Nanobody mutations against a heavy-metal-associated domain

The target was a heavy-metal-associated domain-containing protein from Bacteroidota.

Target sequence: METQTVEVFKTNVKQKRQAKRLLNILSQQFPLCRINFDLEDCDKILRVEGNNIRHEKITALVTGHGYRCDILE

Starting nanobody, numbered sequentially along the chain: QVQLVESGGGLVQAGGSLRLSCAASGSLSDVFDPGWYRQAPGKERELVAAIDDDGSTNYADSVKGRFTISRDNAKNTVYLQMNSLKPEDTAVYYCNFLQFIIGRTTVEVYNYWGKGTPVTVSS

Predicted complex (target, then binder):
């Protein structure tokens, strides 16, 4: 049985341009996931939905580009 | 609805060249970031080449210097020029378009995939 999961991350991404750049990078590495940023909350939420999500790869990519990225909850 | 049509695949001998094309049709309201991916039997789909809206390119290490991605924004078409082909380039090649939706406080991305065009490189 295939299970789709959602992983949510706190970031310090403040600008939509920064978010778009990161979404481009993340989509190239996780092309079958659905990914978005919600910048309204102070947590600057990155949301990744898909199968077999490897959250360590996501945090490594985001931090490698100079932003903070921590799993929420 | 967006539809992607790939063309240009086929059988070619090692050392040869192919040019893949992918045309997007339908209602695209914004700029898109196209790319090419490939999937060999028994392997995961992998990035081959991508180009963003400022013209920056990203290539897989295995194809650098041999493959060139380009785009024609007026025709919503992306191309992959494949030179010096090797048997390990044999795969189904998929075009991909990323559409970004910029809201008041959100940024979302949608993937559009073609059906794939097979490329076979014989030794």
């Amino acid at each position: 049985m295939e299970t789709q999961t959602v992983e949510v991350f706190k970031t310090n991404v403040k600008q939509k341009r920064q978010a778009k750049r990161l979404l481009n990078i993340l989509s190239q590495q996780f092309p079958l996931c659905r990914i978005n940023f919600d910048l309204e909350d102070c947590d600057k939420i990155l949301r990744v939905e898909g199968n077999n999500i490897r959250h360590e790869k996501i945090t490594a990519l985001v931090t490698g580009h100079g932003y903070r990225c921590d799993i929420l909850e | 609805q967006v539809q992607l049509v790939e063309s240009g695949g086929g059988l070619v001998q090692a050392g040869g060249s192919l040019r893949l094309s992918c045309a997007a049709s339908g209602s695209l309201s914004d700029v898109f970031d196209p790319g090419w991916y490939r999937q060999a039997p028994g392997k995961e789909r992998e990035l081959v080449a991508a180009i963003d809206d400022d013209g920056s390119t990203n290539y897989a290490d295995s194809v650098k210097g041999r493959f060139t991605i380009s785009r024609d924004n007026a025709k919503n078409t992306v191309y992959l020029q494949m030179n010096s082909l090797k048997p390990e380039d044999t795969a189904v090649y998929y075009c991909n378009f990323l559409q970004f939706i910029i809201g008041r406080t959100t940024v979302e991305v949608y993937n559009y995939w073609g059906k794939g065009t097979p490329v076979t490189v014989s030794s």

All structures and effects on binding described here were predicted by a computational model, and none was measured.

1. T105S, in the binder's CDR3, left the modelled interaction about as strong as in the starting design, which remained the baseline. Both threonine and serine made a backbone-to-backbone hydrogen bond with target L39 and rested against target E40. Serine keeps the hydroxyl and gives up only a methyl group, which appeared to contribute little beside this target loop.

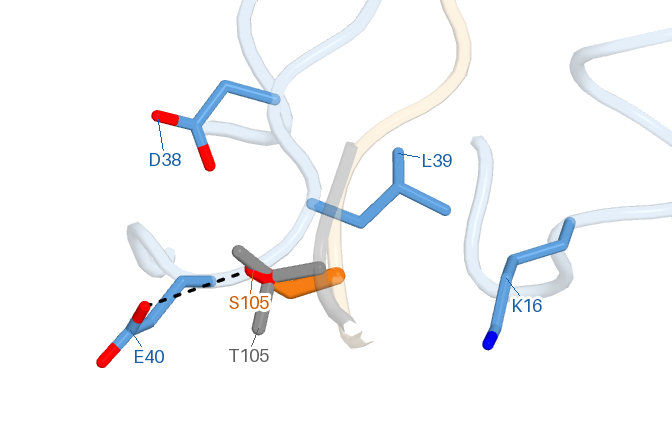
T105S beside target K16, D38, L39 and E40, with the old side chain in gray, the new one in orange and target residues in blue. Throughout, dashed lines are the polar contacts of just the one model drawn; a bond that most other predictions lack is treated as absent in the text.

2. The CDR3 variant Y110F performed on a par with the baseline in silico and was set aside. Y110 had only grazed target R34, and phenylalanine made no lasting contact, although binder V31 now leaned on target K20. The tyrosine hydroxyl therefore seemed dispensable at this edge of the interface.

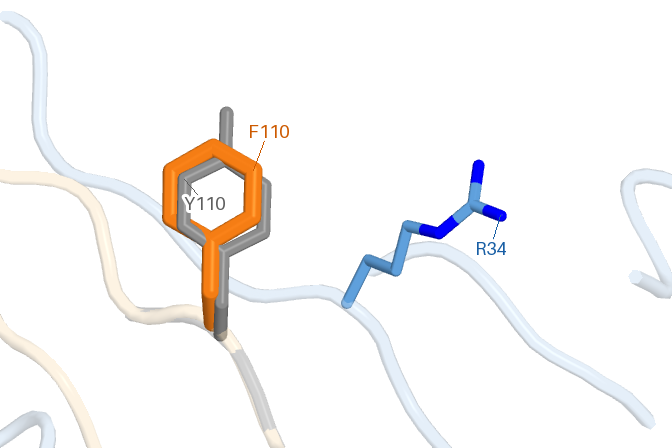
Y110F, shown with target R34.

3. D33G in CDR1 and E108D in CDR3 together left expected affinity essentially unchanged, and neither was kept. Glycine gave up the salt bridge to target K20 and the hydrogen bond to target N24, while the shorter acid at 108 stayed against target N36 and added a hydrogen bond to it. Elsewhere, binder F32 met target K20, and binder Y37 bonded to the backbone of target Q28 as binder N58 lost its bond to that residue. These gains and losses may have cancelled.

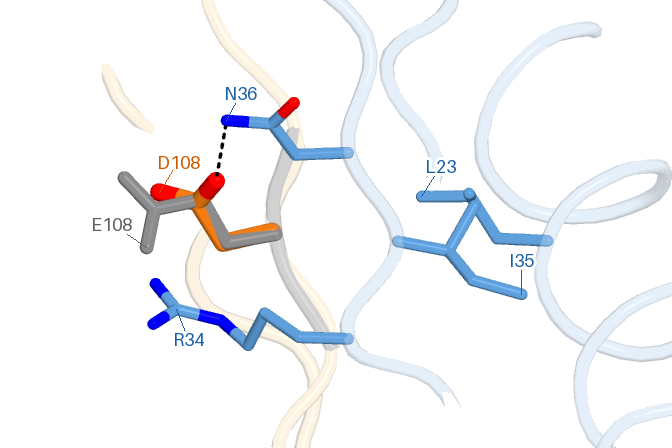
E108D among target L23, R34, I35 and N36.

4. With V107F in CDR3, the modelled interaction became far weaker, so valine stayed. V107 had nestled against K16, A19, K20 and L23 of a target helix while its backbone hydrogen-bonded to that of F37 in a target strand. The variant could not be placed on the target with confidence, leaving its contacts unknown. A likely explanation is that a space suited to a small branched side chain could not accept an aromatic ring without disrupting the backbone pairing.

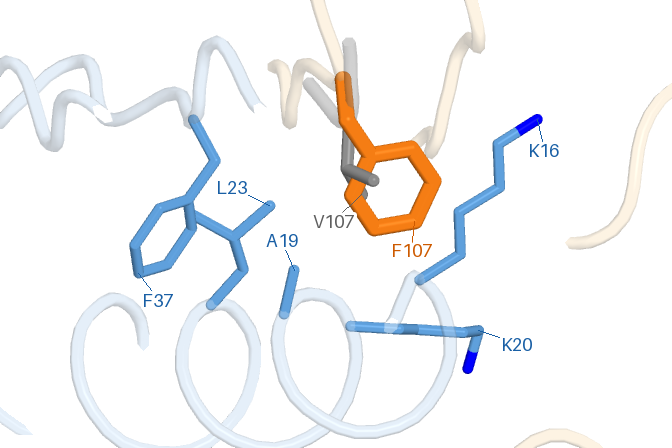
V107F with target K16, A19, K20, L23 and F37.

5. Combining A50P in CDR2 with F100Y in CDR3 made no appreciable difference in silico, and the baseline stood. Proline settled against target Q28, which alanine had barely reached. F100 had lain across target K20, L23 and N24, whereas tyrosine kept the K20 contact, hydrogen-bonded to N24 and no longer covered L23. Binder V31 also gained contact with target K20, and binder N58 lost its bond to target Q28. Tyrosine thus seemed tolerable at 100, at least in this combination.

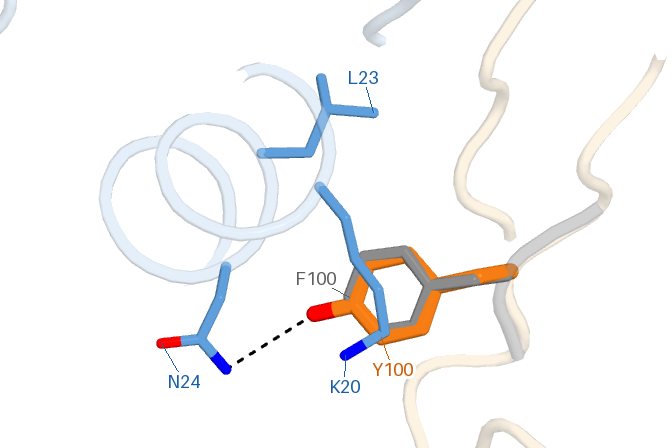
F100Y alongside target K20, L23 and N24.

6. The CDR2 mutation D52P was expected neither to enhance nor to reduce affinity, and it was not retained. Proline sat against target N24, which aspartate had only brushed, and binder framework residue L47 came into contact with target Q28. Extra contacts along this polar part of the helix did not amount to a predicted benefit.

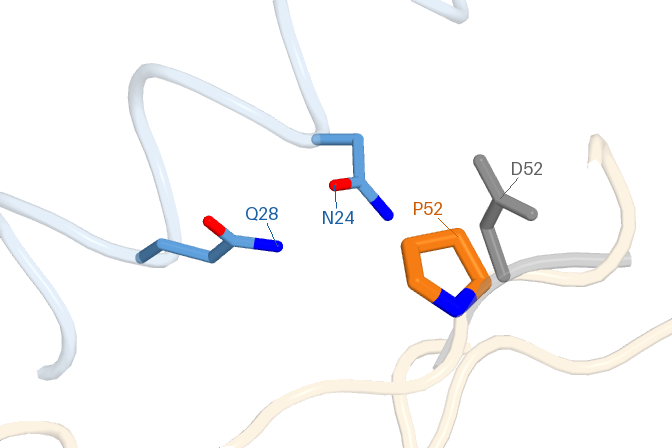
D52P with target N24 and Q28.

7. The CDR3 pair F100V and V109I underperformed the baseline by a wide margin in silico and was dropped. F100 had covered target K20, L23 and N24, and V109 had touched target I35, but the variant gave no reliable bound arrangement for comparison. Valine may have been too small to replace the ring, or isoleucine may have crowded the target strand. Neither mutation was tried alone, so the loss could not be assigned to either.

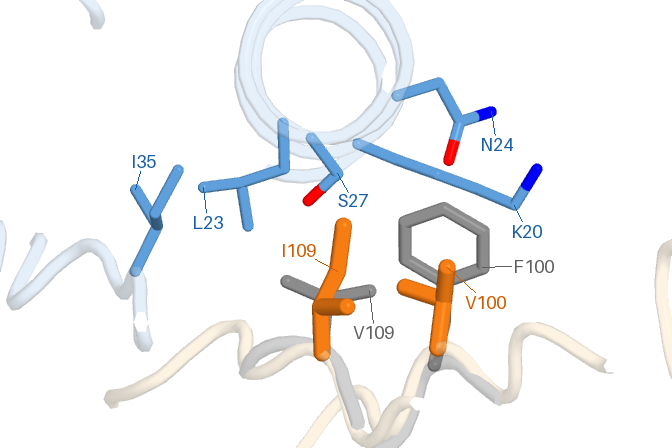
V109I and F100V with target K20, L23, N24, S27 and I35.

8. P34Q in CDR1 strengthened the modelled interaction, and this variant became the baseline. Neither proline nor glutamine made a persistent target contact. Elsewhere, binder N111 gained a hydrogen bond to the backbone of target S27, while binder Y37 lost contact with target P31 and binder N58 lost its bond to target Q28. The contacts did not clearly explain the gain. Proline restricts the backbone and lacks an amide hydrogen, so replacing it may have let the neighbouring residues settle differently.

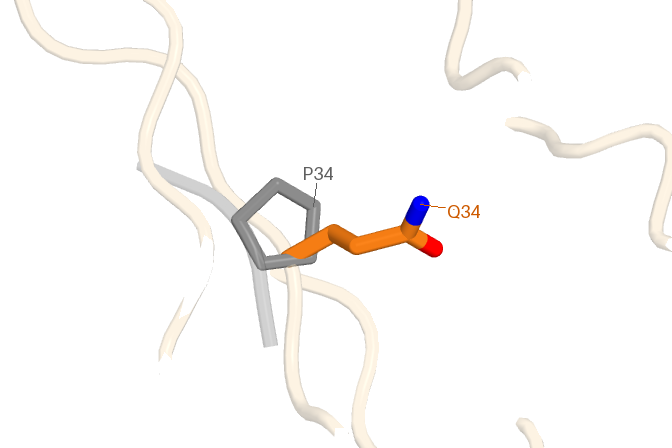
P34Q, with no target residue near enough to be drawn.

9. T105N was expected to reduce affinity sharply relative to the P34Q baseline and was discarded. Asparagine preserved the backbone bond to target L39 and the contact with target E40, and it even added a hydrogen bond to E40. The contacts therefore did not account for the loss. Since serine had been tolerated, this position may suit a compact hydroxyl side chain better than a larger amide.

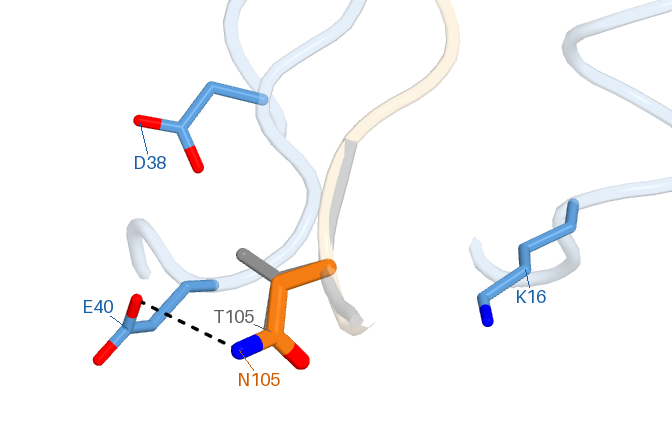
T105N near target K16, D38 and E40.

10. When F100Y was paired with N111Y in CDR3, the modelled interaction weakened greatly, and the baseline was unchanged. F100 had rested on target K20 and N24, and N111 had hydrogen-bonded to the target backbone at S27 and P31. No dependable complex was predicted for the variant. The earlier tolerance of F100Y cast suspicion on N111Y, which replaced a small amide with a bulky ring, but the backgrounds differed and neither mutation was isolated.

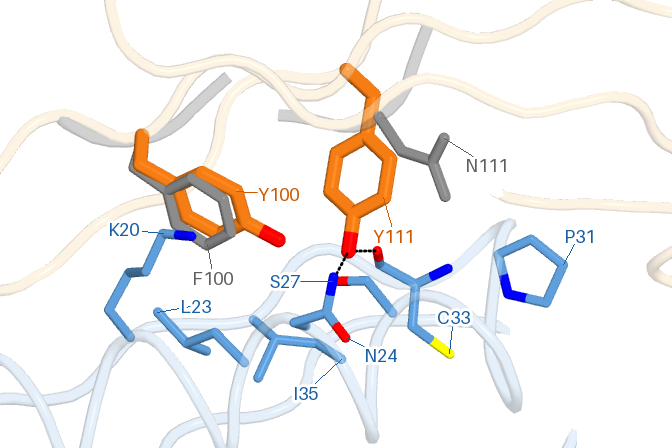
N111Y and F100Y with target residues including K20, N24, S27 and P31.

11. L98K and T105S, both in CDR3, together outperformed the baseline in silico and were carried forward with P34Q. L98 had touched target N24 and S27, whereas lysine kept only S27, and S105 reproduced threonine's contacts with target L39 and E40. Binder framework residues Y37 and R45 gained contacts with target P31 and L32, respectively, and binder N58 recovered its bond to target Q28. Meanwhile, binder D33 lost its links to target K20 and N24, and binder N111 lost its bond to target S27. T105S had been neutral in the starting design, which hinted that lysine mattered more, though this variant did not separate the two.

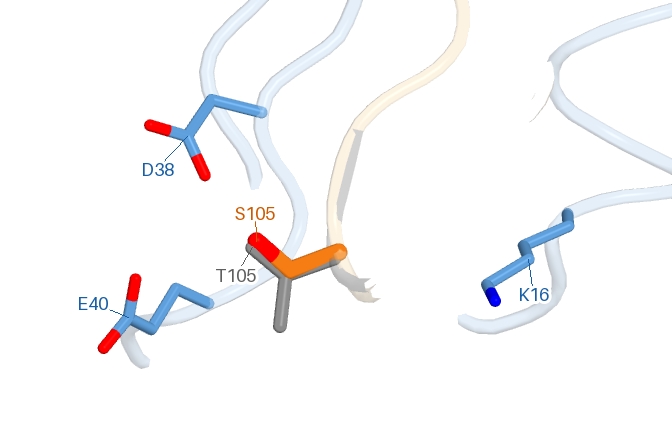
T105S with target K16, D38 and E40.

12. Q99T in CDR3 was expected to enhance affinity, and it joined P34Q, L98K and T105S in the baseline. Position 99 had no stable contact with the target before or after. Further along the loop, binder S105 gained a hydrogen bond to target D38 and binder E108 came to lie against target R34, while binder V107 lost contact with target A19. Threonine is beta-branched and favors an extended backbone, so it may have acted indirectly by adjusting how CDR3 lay along the target strand.

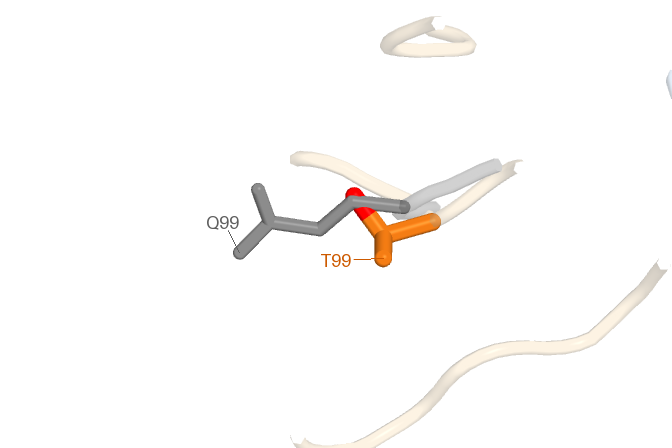
Q99T, with no target residue within drawing distance.

13. E108D, now tried alone, roughly matched the baseline in silico, and glutamate was retained. Both acids formed a salt bridge with target R34 and touched target N36. Aspartate gave up the packing against R34 but added a hydrogen bond to N36, and binder I102 reached target K20. Either side-chain length appeared adequate with the charge pairing preserved.

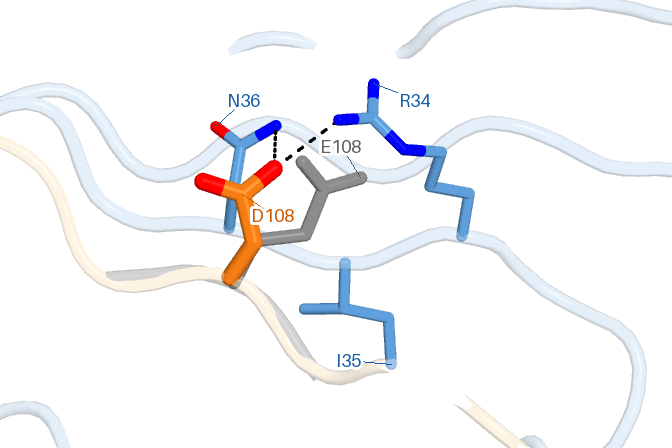
E108D beside target R34, I35 and N36.

14. D33P together with V109R made the modelled interaction much weaker, and both were rejected. Proline lost the hydrogen bond that D33 by then made to target Q28. Arginine kept valine's backbone bond to target I35 and its contact with target S27, but exchanged the hydrophobic contact with target L23 for a hydrogen bond to target N24. Among other shifts, binder F32 and E108 stopped packing against target N24 and R34, respectively. A long charged residue may have fitted poorly beside L23, although the proline could also have been responsible.

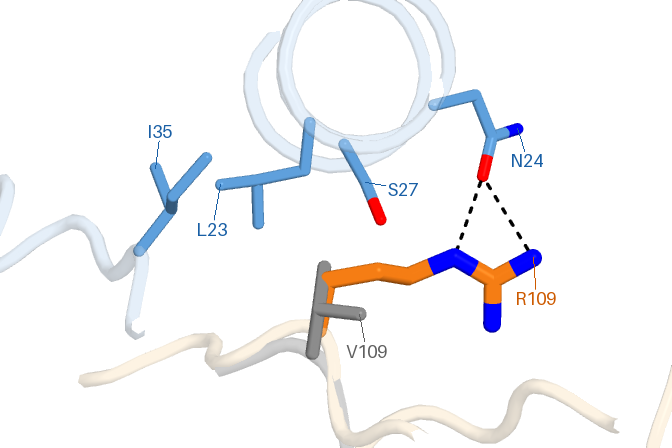
V109R among target L23, N24, S27 and I35.

15. The single mutation V109A underperformed in silico, so V109 remained. Alanine preserved the backbone bond to target I35 and still touched target L23, but no longer reached target S27. New hydrogen bonds from binder K98 to the S27 backbone and from binder S105 to target E40 did not compensate, nor did contact between binder I102 and target K20. Valine's two methyl groups probably filled space that alanine left empty.

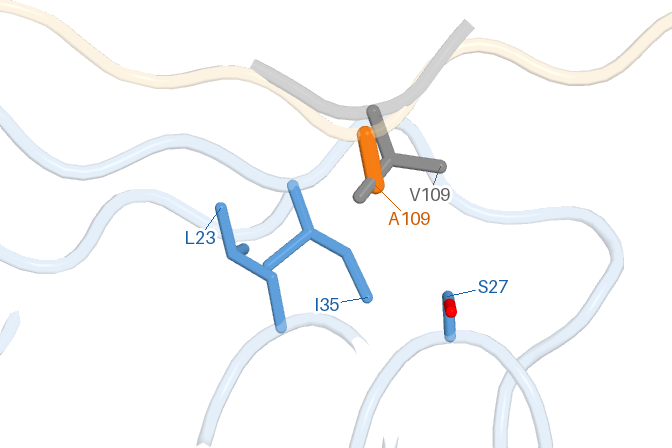
V109A with target L23, S27 and I35.

16. K98L, which restored the starting residue, was expected to reduce affinity greatly and was not adopted. K98 had lain against target S27, and with leucine the binder's placement became uncertain. This reversion isolated position 98 and showed that lysine mattered to the prediction in this baseline. Leucine had been compatible with binding in the earlier models, so the preference probably depended on the mutations acquired since.

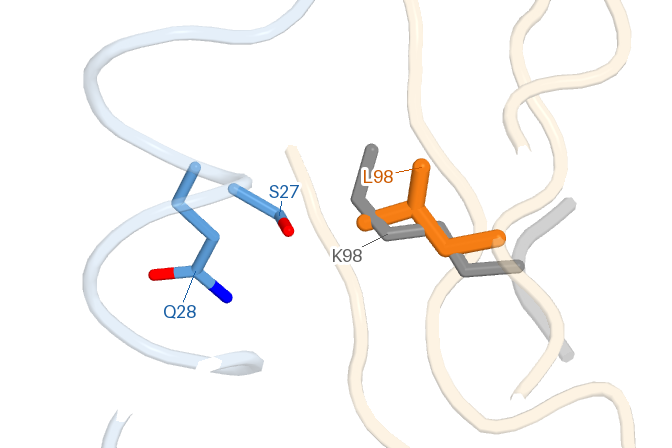
K98L next to target S27 and Q28.

17. The K98Y variant fell far short of the baseline in silico, and lysine was kept. No trustworthy complex emerged to show what replaced the contact with target S27. Leucine and tyrosine both lack lysine's charge and its slender, flexible chain, and either property may have suited this polar patch. K98 had no salt bridge to the target, however, and its contacts alone did not explain so large an effect.

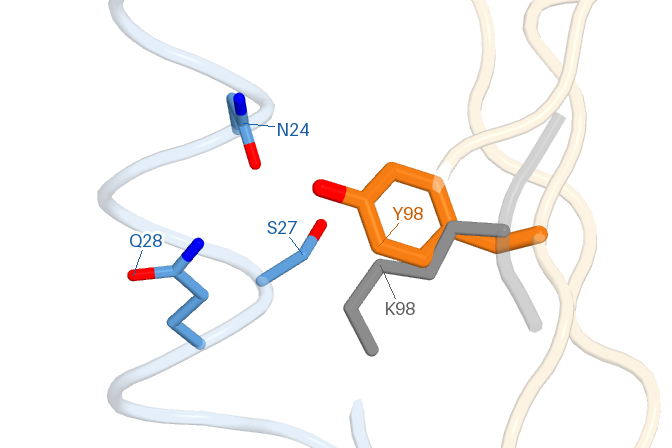
K98Y with target N24, S27 and Q28.

The best design overall was variant 12, which carried P34Q, L98K, Q99T and T105S. It far outperformed the starting nanobody in silico, and its interface was predicted with confidence.

Final sequence: QVQLVESGGGLVQAGGSLRLSCAASGSLSDVFDQGWYRQAPGKERELVAAIDDDGSTNYADSVKGRFTISRDNAKNTVYLQMNSLKPEDTAVYYCNFKTFIIGRSTVEVYNYWGKGTPVTVSS

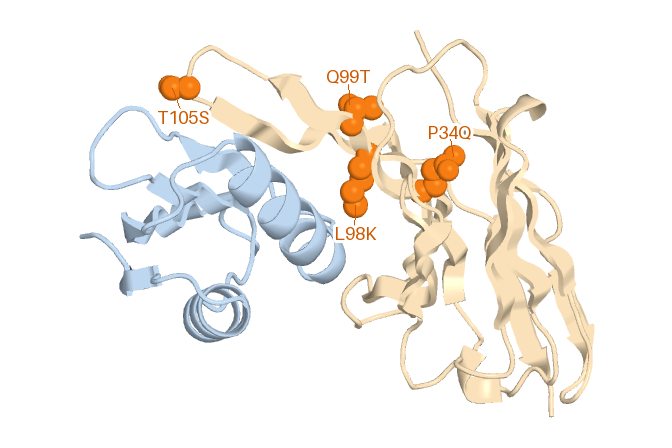
The final complex, with the target in pale blue, the binder in pale orange and the side chains changed by P34Q, L98K, Q99T and T105S as orange spheres.

For this target, the predictions favored a CDR3 running along the strand and adjoining loop, with binder positions 105, 107 and 109 making backbone hydrogen bonds to target L39, F37 and I35, respectively. They favored valine at 107 and 109 beside target L23, and serine or threonine at 105, while either acid at 108 could pair with target R34. Along the target helix, the preferred binder had an aromatic ring at 100 against K20 and, in the final background, lysine at 98 against S27. Binder Y37, R45 and W113 covered the target loop at P31 and L32, and binder E44 formed a salt bridge with target R54, though these framework positions were never varied. Glutamine at 34 and threonine at 99 of the binder helped without steady target contact.

The predictions disfavored a bulky ring at binder position 107, asparagine at 105, alanine at 109, and leucine or tyrosine in place of the final K98. The pairs F100V with V109I, F100Y with N111Y, and D33P with V109R were also strongly disfavored. Side-chain fit along CDR3 appeared to be a better guide to predicted affinity than added hydrogen bonds.